Biochemist: What is the target, and where is the site?

Structural biologist: It is a bacterial ABM domain-containing protein. The site spans two helical stretches and a short loop.

Biochemist: The target sequence is: MEWIEIIRLRTQPDVEPLVVKWLKDLVHNIGGTPGLNEARIYTHSAVPGDVSLHILWNTVQDIHAESEIGLMAAETLKKYGILDHTVWLRKGNNGNDPRGQVTR

The starting nanobody is: QVQLQESGGGLVQPGGSLRLSCAASGSTSGIFAMGWYRQAPGKQREQVATIYRGDIITYADSVKGRFTISRDNAKNTVYLQMNSLKPEDTAVYYCNAFILRRGRPAEESWGQGTQVTVSS

Computed backbone of the complex, before any changes:
């Protein structure tokens, strides 16, 4: 089952480089984690200080909650600004059937 | 696989200071974060201070400005300098490590704890 975990932080522009450095270290250390397909860091194209981490998961079990890694990251980063932590499920076949594939 | 040993607890008067130490041994290369939690009788364990890889440090609001966490990478040891101690700081203080290894689930390791008592 594919799902995406998104952590968004609005912080001050002078804090952003520290947060980005921390996120790069995290992404390096979580590489190869079972079920983790990708982890990518984004900054907002127009708003300085807006940073996001996108973790793309593919897991066998139906996991509809924040990951242990995501919870640790959110707990760490929330002290630096306004944080939003969300989990999103991929819809199979673009919305016709949420379980459009049989099994993995 | 990672073992943690705390030291430095004790009895101190209000306004006093203590320095806690936590030495990590074993397979320490995977440690992503180390820090301190505390538990007072009848209360839940709470985060006090954590130092993460990449030099990010977090503190509980109740200790900010009074406690300082630091790290000696050569000794795999973290320290908690506790200044301006209050009776509310009385607790068992536990060292914690958060371990990330490539291709494995996240792990935690805990020390056995050291008692800090602040009494007038």
């Amino acid at each position: 089952m594919e799902w995406i975990e998104i952590i968004r932080l609005r912080t001050q522009p002078d804090v952003e480089p520290l947060v980005v450095k921390w996120l790069k270290d995290l992404v390096h250390n979580i590489g190869g984690t079972p079920g983790l397909n990708e982890a990518r860091i984004y900054t907002h194209s127009a708003v300085p200080g807006d940073v996001s981490l996108h973790i793309l998961w593919n897991t066998v079990q139906d996991i509809h909650a924040e990951s242990e890694i995501g919870l640790m990251a959110a707990e760490t980063l929330k002290k630096y600004g306004i944080l939003d932590h969300t989990v999103w499920l991929r819809k199979g076949n673009n919305g016709n059937d949420p379980r459009g594939q049989v099994t993995r | 696989q990672v073992q943690l040993q705390e030291s430095g607890g004790g009895l101190v008067q209000p306004g006093g200071s203590l320095r806690l130490s936590c030495a990590a041994s074993g397979s320490t290369s995977g440690i992503f974060a180390m820090g301190w939690y505390r538990q007072a009788p009848g209360k839940q364990r709470e985060q006090v201070a954590t130092i993460y890889r990449g030099d990010i440090i977090t503190y509980a609001d109740s200790v900010k400005g009074r406690f300082t966490i630091s790290r000696d990478n050569a000794k795999n040891t973290v320290y908690l300098q506790m200044n301006s101690l209050k009776p509310e700081d009385t607790a068992v203080y536990y060292c914690n490590a958060f371990i990330l290894r490539r291709g494995r689930p996240a792990e935690e390791s805990w020390g056995q704890g050291t008692q800090v008592t602040v009494s007038s």

Structural biologist: Numbering runs sequentially along each chain, without antibody conventions. All structures and binding effects here are computed estimates that experiments would have to confirm.

Biochemist: What does Thr58Ile/Arg102Leu do to the nanobody?

Structural biologist: It is predicted to bind far more weakly. In CDR2, Thr58 rests against target Thr76 and Lys79; in CDR3, Arg102 hydrogen-bonds to the backbone of target His28. Leucine's side chain cannot do that, but with no reliable pose, the cause is uncertain. The start remains our reference.

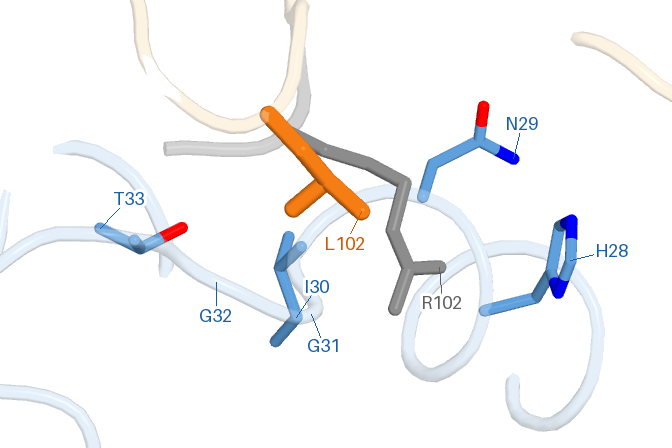
Arg102Leu overlaid on the earlier pose near target His28 and Asn29, with the old side chain gray, the new orange and the target blue. In every panel, a dashed line is a polar contact in that particular model; some don't hold up in repeat predictions, and the text doesn't count them.

Biochemist: And Arg53Leu/Arg102Lys?

Structural biologist: It ranks far lower and has no dependable placement. Arg53, in CDR2, hydrogen-bonds to target Asn29 and, through its backbone, to Trp22. Leucine removes a polar side chain there, while lysine keeps the charge at 102 without arginine's spread of donors.

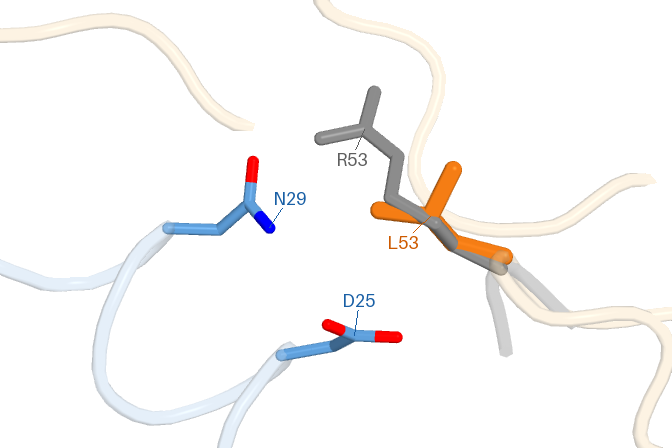
Arg53Leu overlaid on the earlier pose beside target Asp25 and Asn29.

Biochemist: What about Ile57Asn/Gly103Ala, in CDR2 and CDR3?

Structural biologist: Predicted binding is weaker. Both original residues only graze the target. Asn57 gains a backbone hydrogen bond to target Lys79, while Ala103 gains one to target Gly31 and rests on Gly32, so the contacts don't explain the decline.

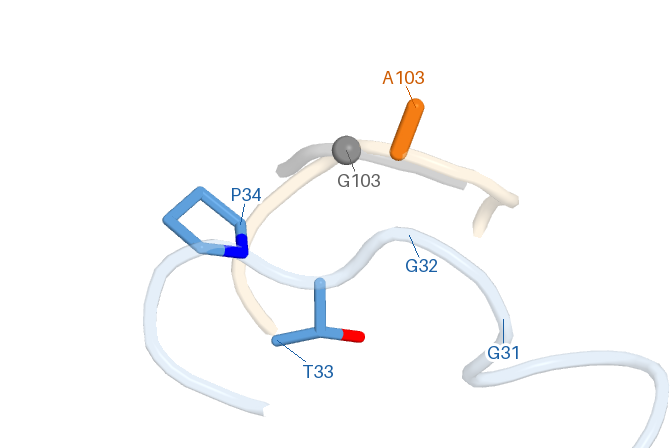
Gly103Ala beside the target loop from Gly31 to Pro34.

Biochemist: How does Ile57Tyr/Glu108His fare?

Structural biologist: It ranks higher and becomes the reference. Tyr57 merely brushes target Lys79, and Arg53 loses its bond to Asn29. In CDR3, Glu108 has no lasting contact, whereas His108 hydrogen-bonds to target Glu68. Replacing an acid with a donor near another acid plausibly helps, though neither mutation is isolated.

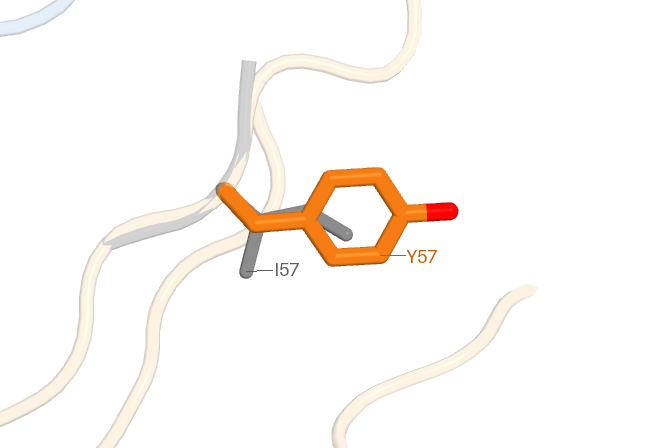
Ile57Tyr, with the old binder overlaid on the new pose and no target residue near enough to draw.

Biochemist: What happens with Arg102Ser/Pro105Val, both in CDR3?

Structural biologist: This variant is far inferior by the score, and its pose is unresolved. In the reference, Arg102 packs and hydrogen-bonds along target His28 and Asn29, and Pro105 sits on target Pro34. Serine's short reach or the loss of proline's rigidity could matter.

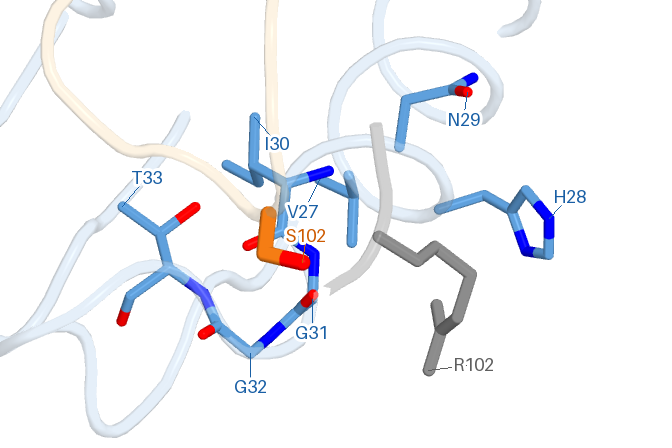
Arg102Ser overlaid on the earlier pose near target His28, Asn29 and Ile30.

Biochemist: And Leu100Val/Arg102Pro, in the same loop?

Structural biologist: It is predicted to bind more weakly. Leu100 touches target Ile30 and Ile69; the shorter valine touches Asn29 and Ile30. Pro102, which has no hydrogen-bond donor, only skims target Asn29 and Gly31, probably a costly exchange for arginine's bonds.

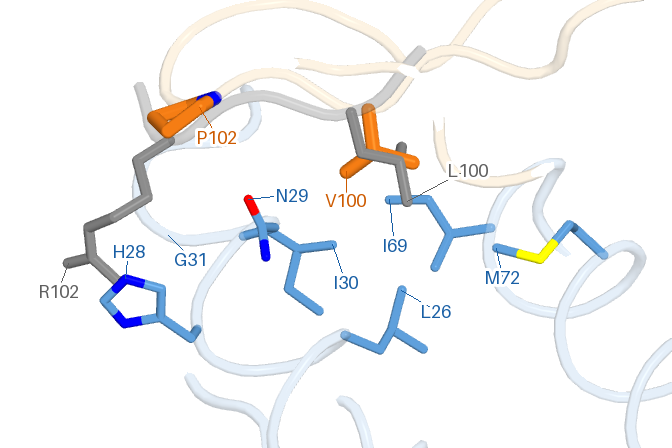
Leu100Val/Arg102Pro among target His28, Asn29, Ile30 and Ile69.

Biochemist: Where does Arg53His/Ala106Lys rank?

Structural biologist: Lower than the reference. His53 keeps the backbone bond to target Trp22 but trades a salt bridge with Asp25 for a hydrogen bond and packing. In CDR3, Lys106 retains alanine's contact with target Ile69 and adds a salt bridge to Glu68, while Arg102 stops packing against Asn29. A new charge pair guarantees nothing.

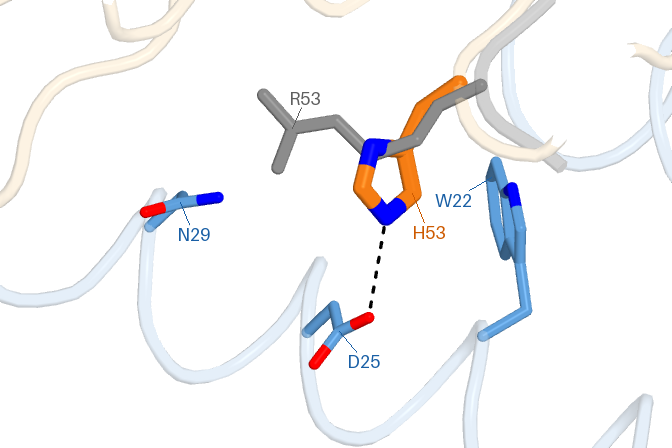
Arg53His beside target Trp22, Asp25 and Asn29.

Biochemist: What about Phe32Trp/Arg53Gln?

Structural biologist: Predicted binding is stronger, and both mutations enter the reference. In CDR1, Trp32 meets the same target residues as phenylalanine: Trp22, Asp25, Leu26, Asn29 and Met72. Its larger ring may cover them better. Gln53 keeps the backbone bond to Trp22; the Asp25 salt bridge goes, as does Leu100's contact with target Ile69.

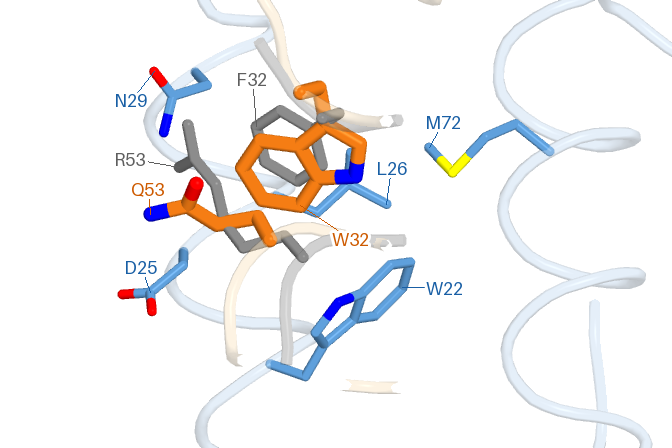
Phe32Trp/Arg53Gln beside target Trp22, Asp25, Leu26, Asn29 and Met72.

Biochemist: And Tyr57Gly/Gly103Ser?

Structural biologist: The pair is inferior by the score. Both positions keep the backbone bonds they make in this reference, to target Lys79 and Gly31 respectively. The nanobody's framework Gln47 loses contact with target Glu75. Altered loop flexibility might contribute, but the contacts say little.

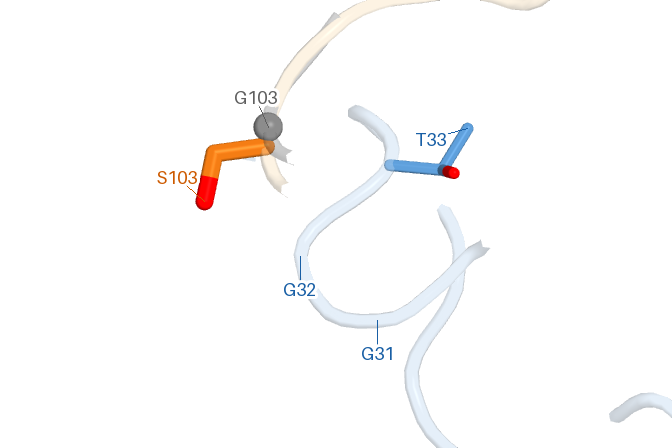
Gly103Ser beside target Gly31, Gly32 and Thr33.

Biochemist: What comes of Gln53Phe/Thr58His, both in CDR2?

Structural biologist: Weaker predicted binding. Phe53 keeps the backbone bond to target Trp22 but lays a nonpolar ring against Asp25, perhaps a poor match. Position 58 stays peripheral, its light contacts shifting from target Thr76 and Lys79 toward Lys78. Gln47 again leaves target Glu75.

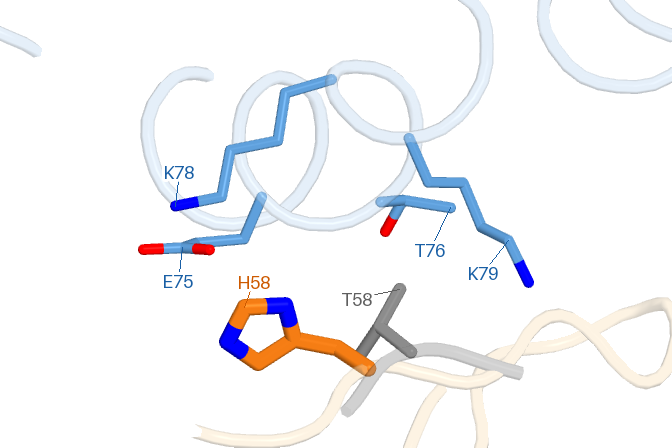
Thr58His near target Glu75, Thr76, Lys78 and Lys79.

Biochemist: How about Tyr52Ser/Leu100Asp?

Structural biologist: It ranks much lower, with no trustworthy pose. Tyr52, in CDR2, lies on target Met72 and Thr76, and Leu100 on Asn29 and Ile30. Serine offers little packing surface, and aspartate would put a charge against a greasy isoleucine; either could hurt.

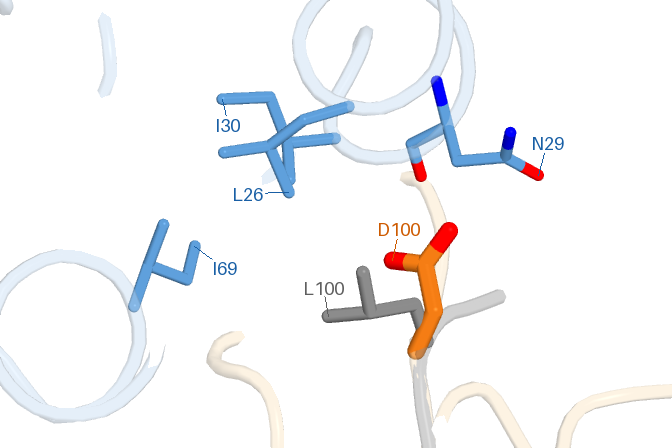
Leu100Asp overlaid on the earlier pose near target Leu26, Asn29, Ile30 and Ile69.

Biochemist: And Trp32Arg/Tyr57Ile?

Structural biologist: Predicted binding is much weaker. Arg32 forms a salt bridge with target Asp25 but loses tryptophan's packing against Trp22 and Leu26. Despite some new contacts elsewhere, the nanobody's Gln53 and Ile56 also let go of target Trp22, and position 57 loses its bond to Lys79. Charge seems a poor substitute for the ring.

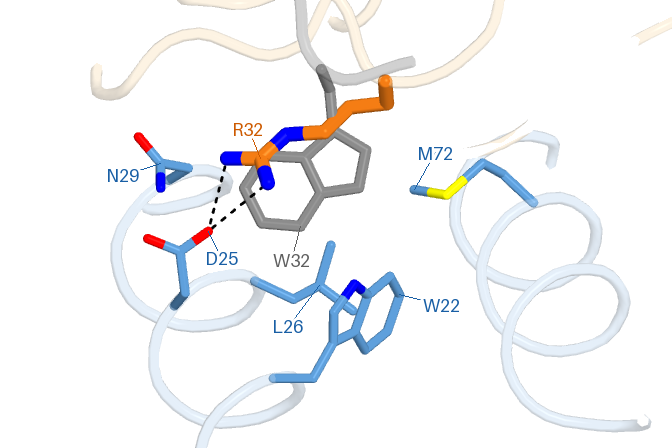
Trp32Arg among target Trp22, Asp25, Leu26, Asn29 and Met72.

Biochemist: What does Tyr52Thr/Tyr57Ile do?

Structural biologist: It is superior by the score and becomes the reference. Thr52 gives up target Met72, keeps Thr76, and both packs against and hydrogen-bonds to Trp22, as its methyl and hydroxyl groups allow. Ile57, the starting residue restored, keeps the backbone bond to target Lys79, so that bond needs no tyrosine.

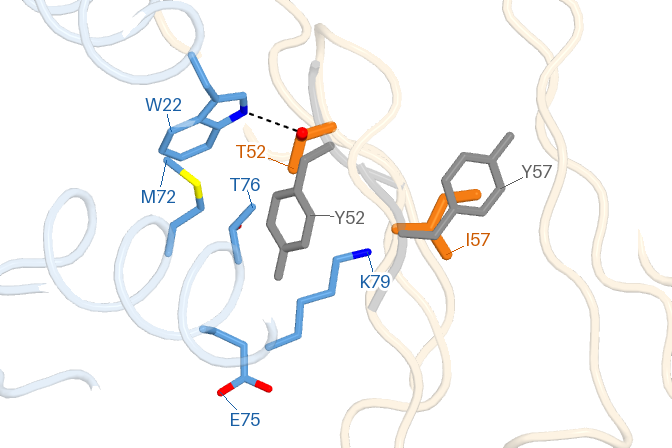
Tyr52Thr/Tyr57Ile near target Trp22, Met72, Thr76 and Lys79.

Biochemist: And Leu100Pro/Pro105Asn?

Structural biologist: It is predicted to bind much more weakly, and cannot be placed with confidence. The mutations remove the side chains resting on target Ile30 and Pro34, and relocating a proline may also reshape CDR3.

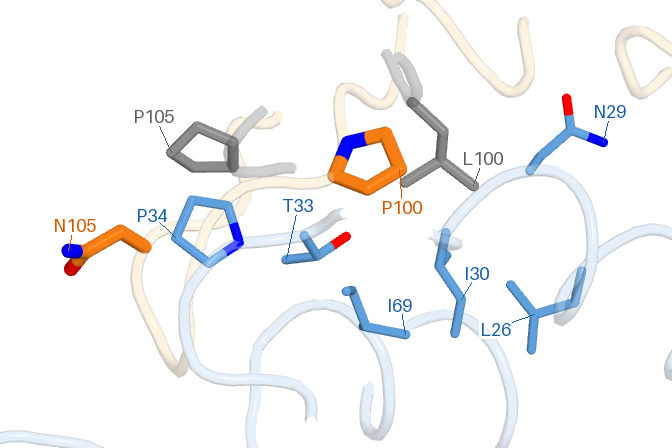
Leu100Pro/Pro105Asn overlaid on the earlier pose near target Asn29, Ile30 and Pro34.

Biochemist: How does Ala33Ser/Thr52Tyr compare?

Structural biologist: It ranks lower. Position 33, in CDR1, makes no persistent contact as either residue. Tyr52 returns to target Met72 and Thr76, forfeiting threonine's hold on Trp22. That supports threonine here, although Ser33 could act indirectly.

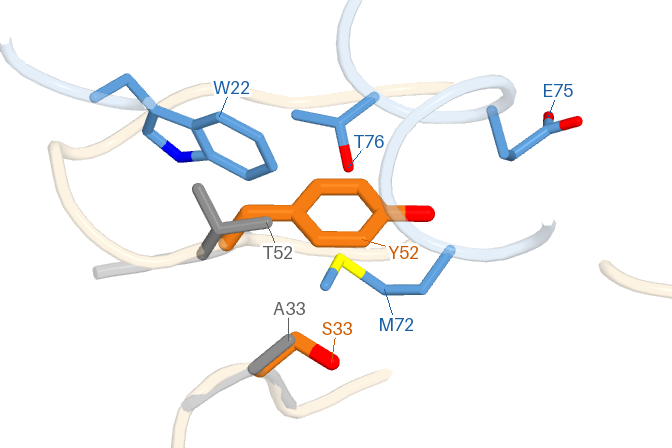
Ala33Ser/Thr52Tyr near target Trp22, Met72 and Thr76.

Biochemist: What about Trp32Ile/Asp55Asn?

Structural biologist: It is far inferior by the score, and no convincing pose emerges. Asp55, in CDR2, has no stable target contact to lose, so suspicion falls on position 32. Isoleucine is hydrophobic but probably too small to span target Trp22, Leu26 and Met72.

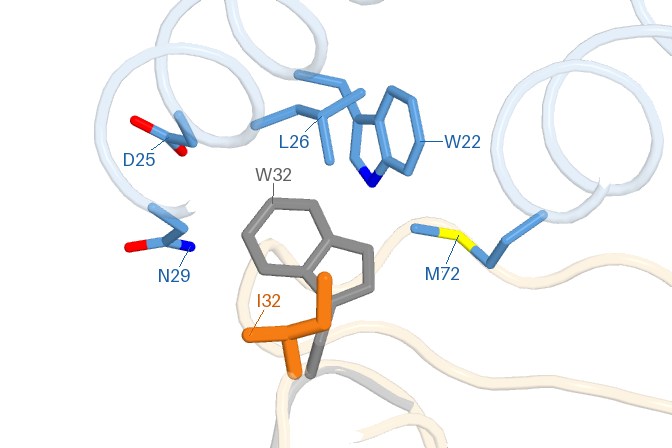
Trp32Ile overlaid on the earlier pose near target Trp22, Leu26 and Met72.

Biochemist: And Phe98Ser/Arg101His, in CDR3?

Structural biologist: Predicted binding is far weaker. Phe98 covers target Glu68, Ile69 and Met72, while serine holds none of them, and Thr52 also slips off target Thr76. Position 101 only brushes target Asn29 either way, making the lost ring the likelier cause.

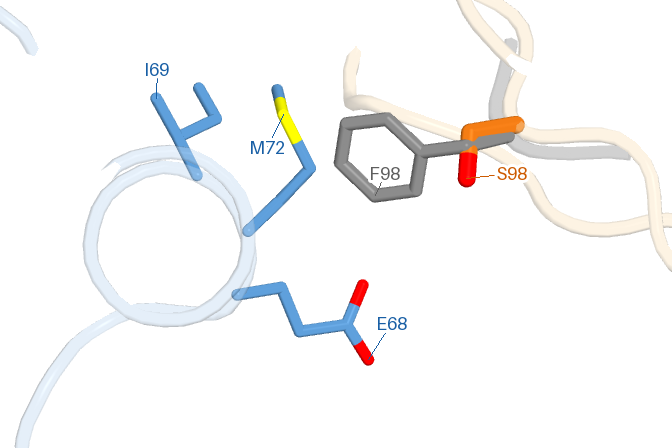
Phe98Ser beside target Glu68, Ile69 and Met72.

Biochemist: Which design is best overall?

Structural biologist: The one carrying Phe32Trp/Tyr52Thr/Arg53Gln/Glu108His. It ranks far higher than the start and has a confidently predicted interface.

Its sequence is: QVQLQESGGGLVQPGGSLRLSCAASGSTSGIWAMGWYRQAPGKQREQVATITQGDIITYADSVKGRFTISRDNAKNTVYLQMNSLKPEDTAVYYCNAFILRRGRPAEHSWGQGTQVTVSS

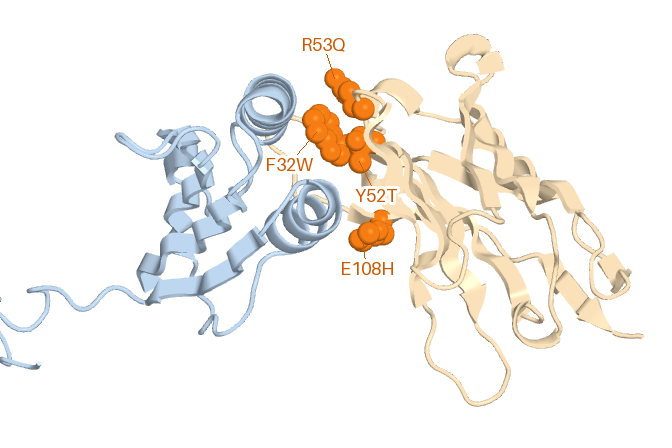
The final complex, with the target pale blue, the binder pale orange and side chains differing from the start as orange spheres.

Biochemist: So what does this target want from a binder?

Structural biologist: The predictions favor aromatic rings at nanobody positions 32 and 98, flanking target Met72. Around target Trp22, they favor a small, hydrogen-bonding threonine at 52, glutamine at 53 and hydrophobic packing from Ile56. In CDR3, they favor leucine at 100 against target Ile30, arginine at 102 along His28, proline at 105 on Pro34, and a donor such as histidine at 108 facing Glu68. Positions 57 and 103 contribute backbone bonds, with isoleucine and glycine retained.

Because the mutations come in pairs, individual preferences are inferences. On that basis, avoid shrinking either ring, putting charge at 32 or 100, replacing Arg102, or trading nonpolar packing for a salt bridge.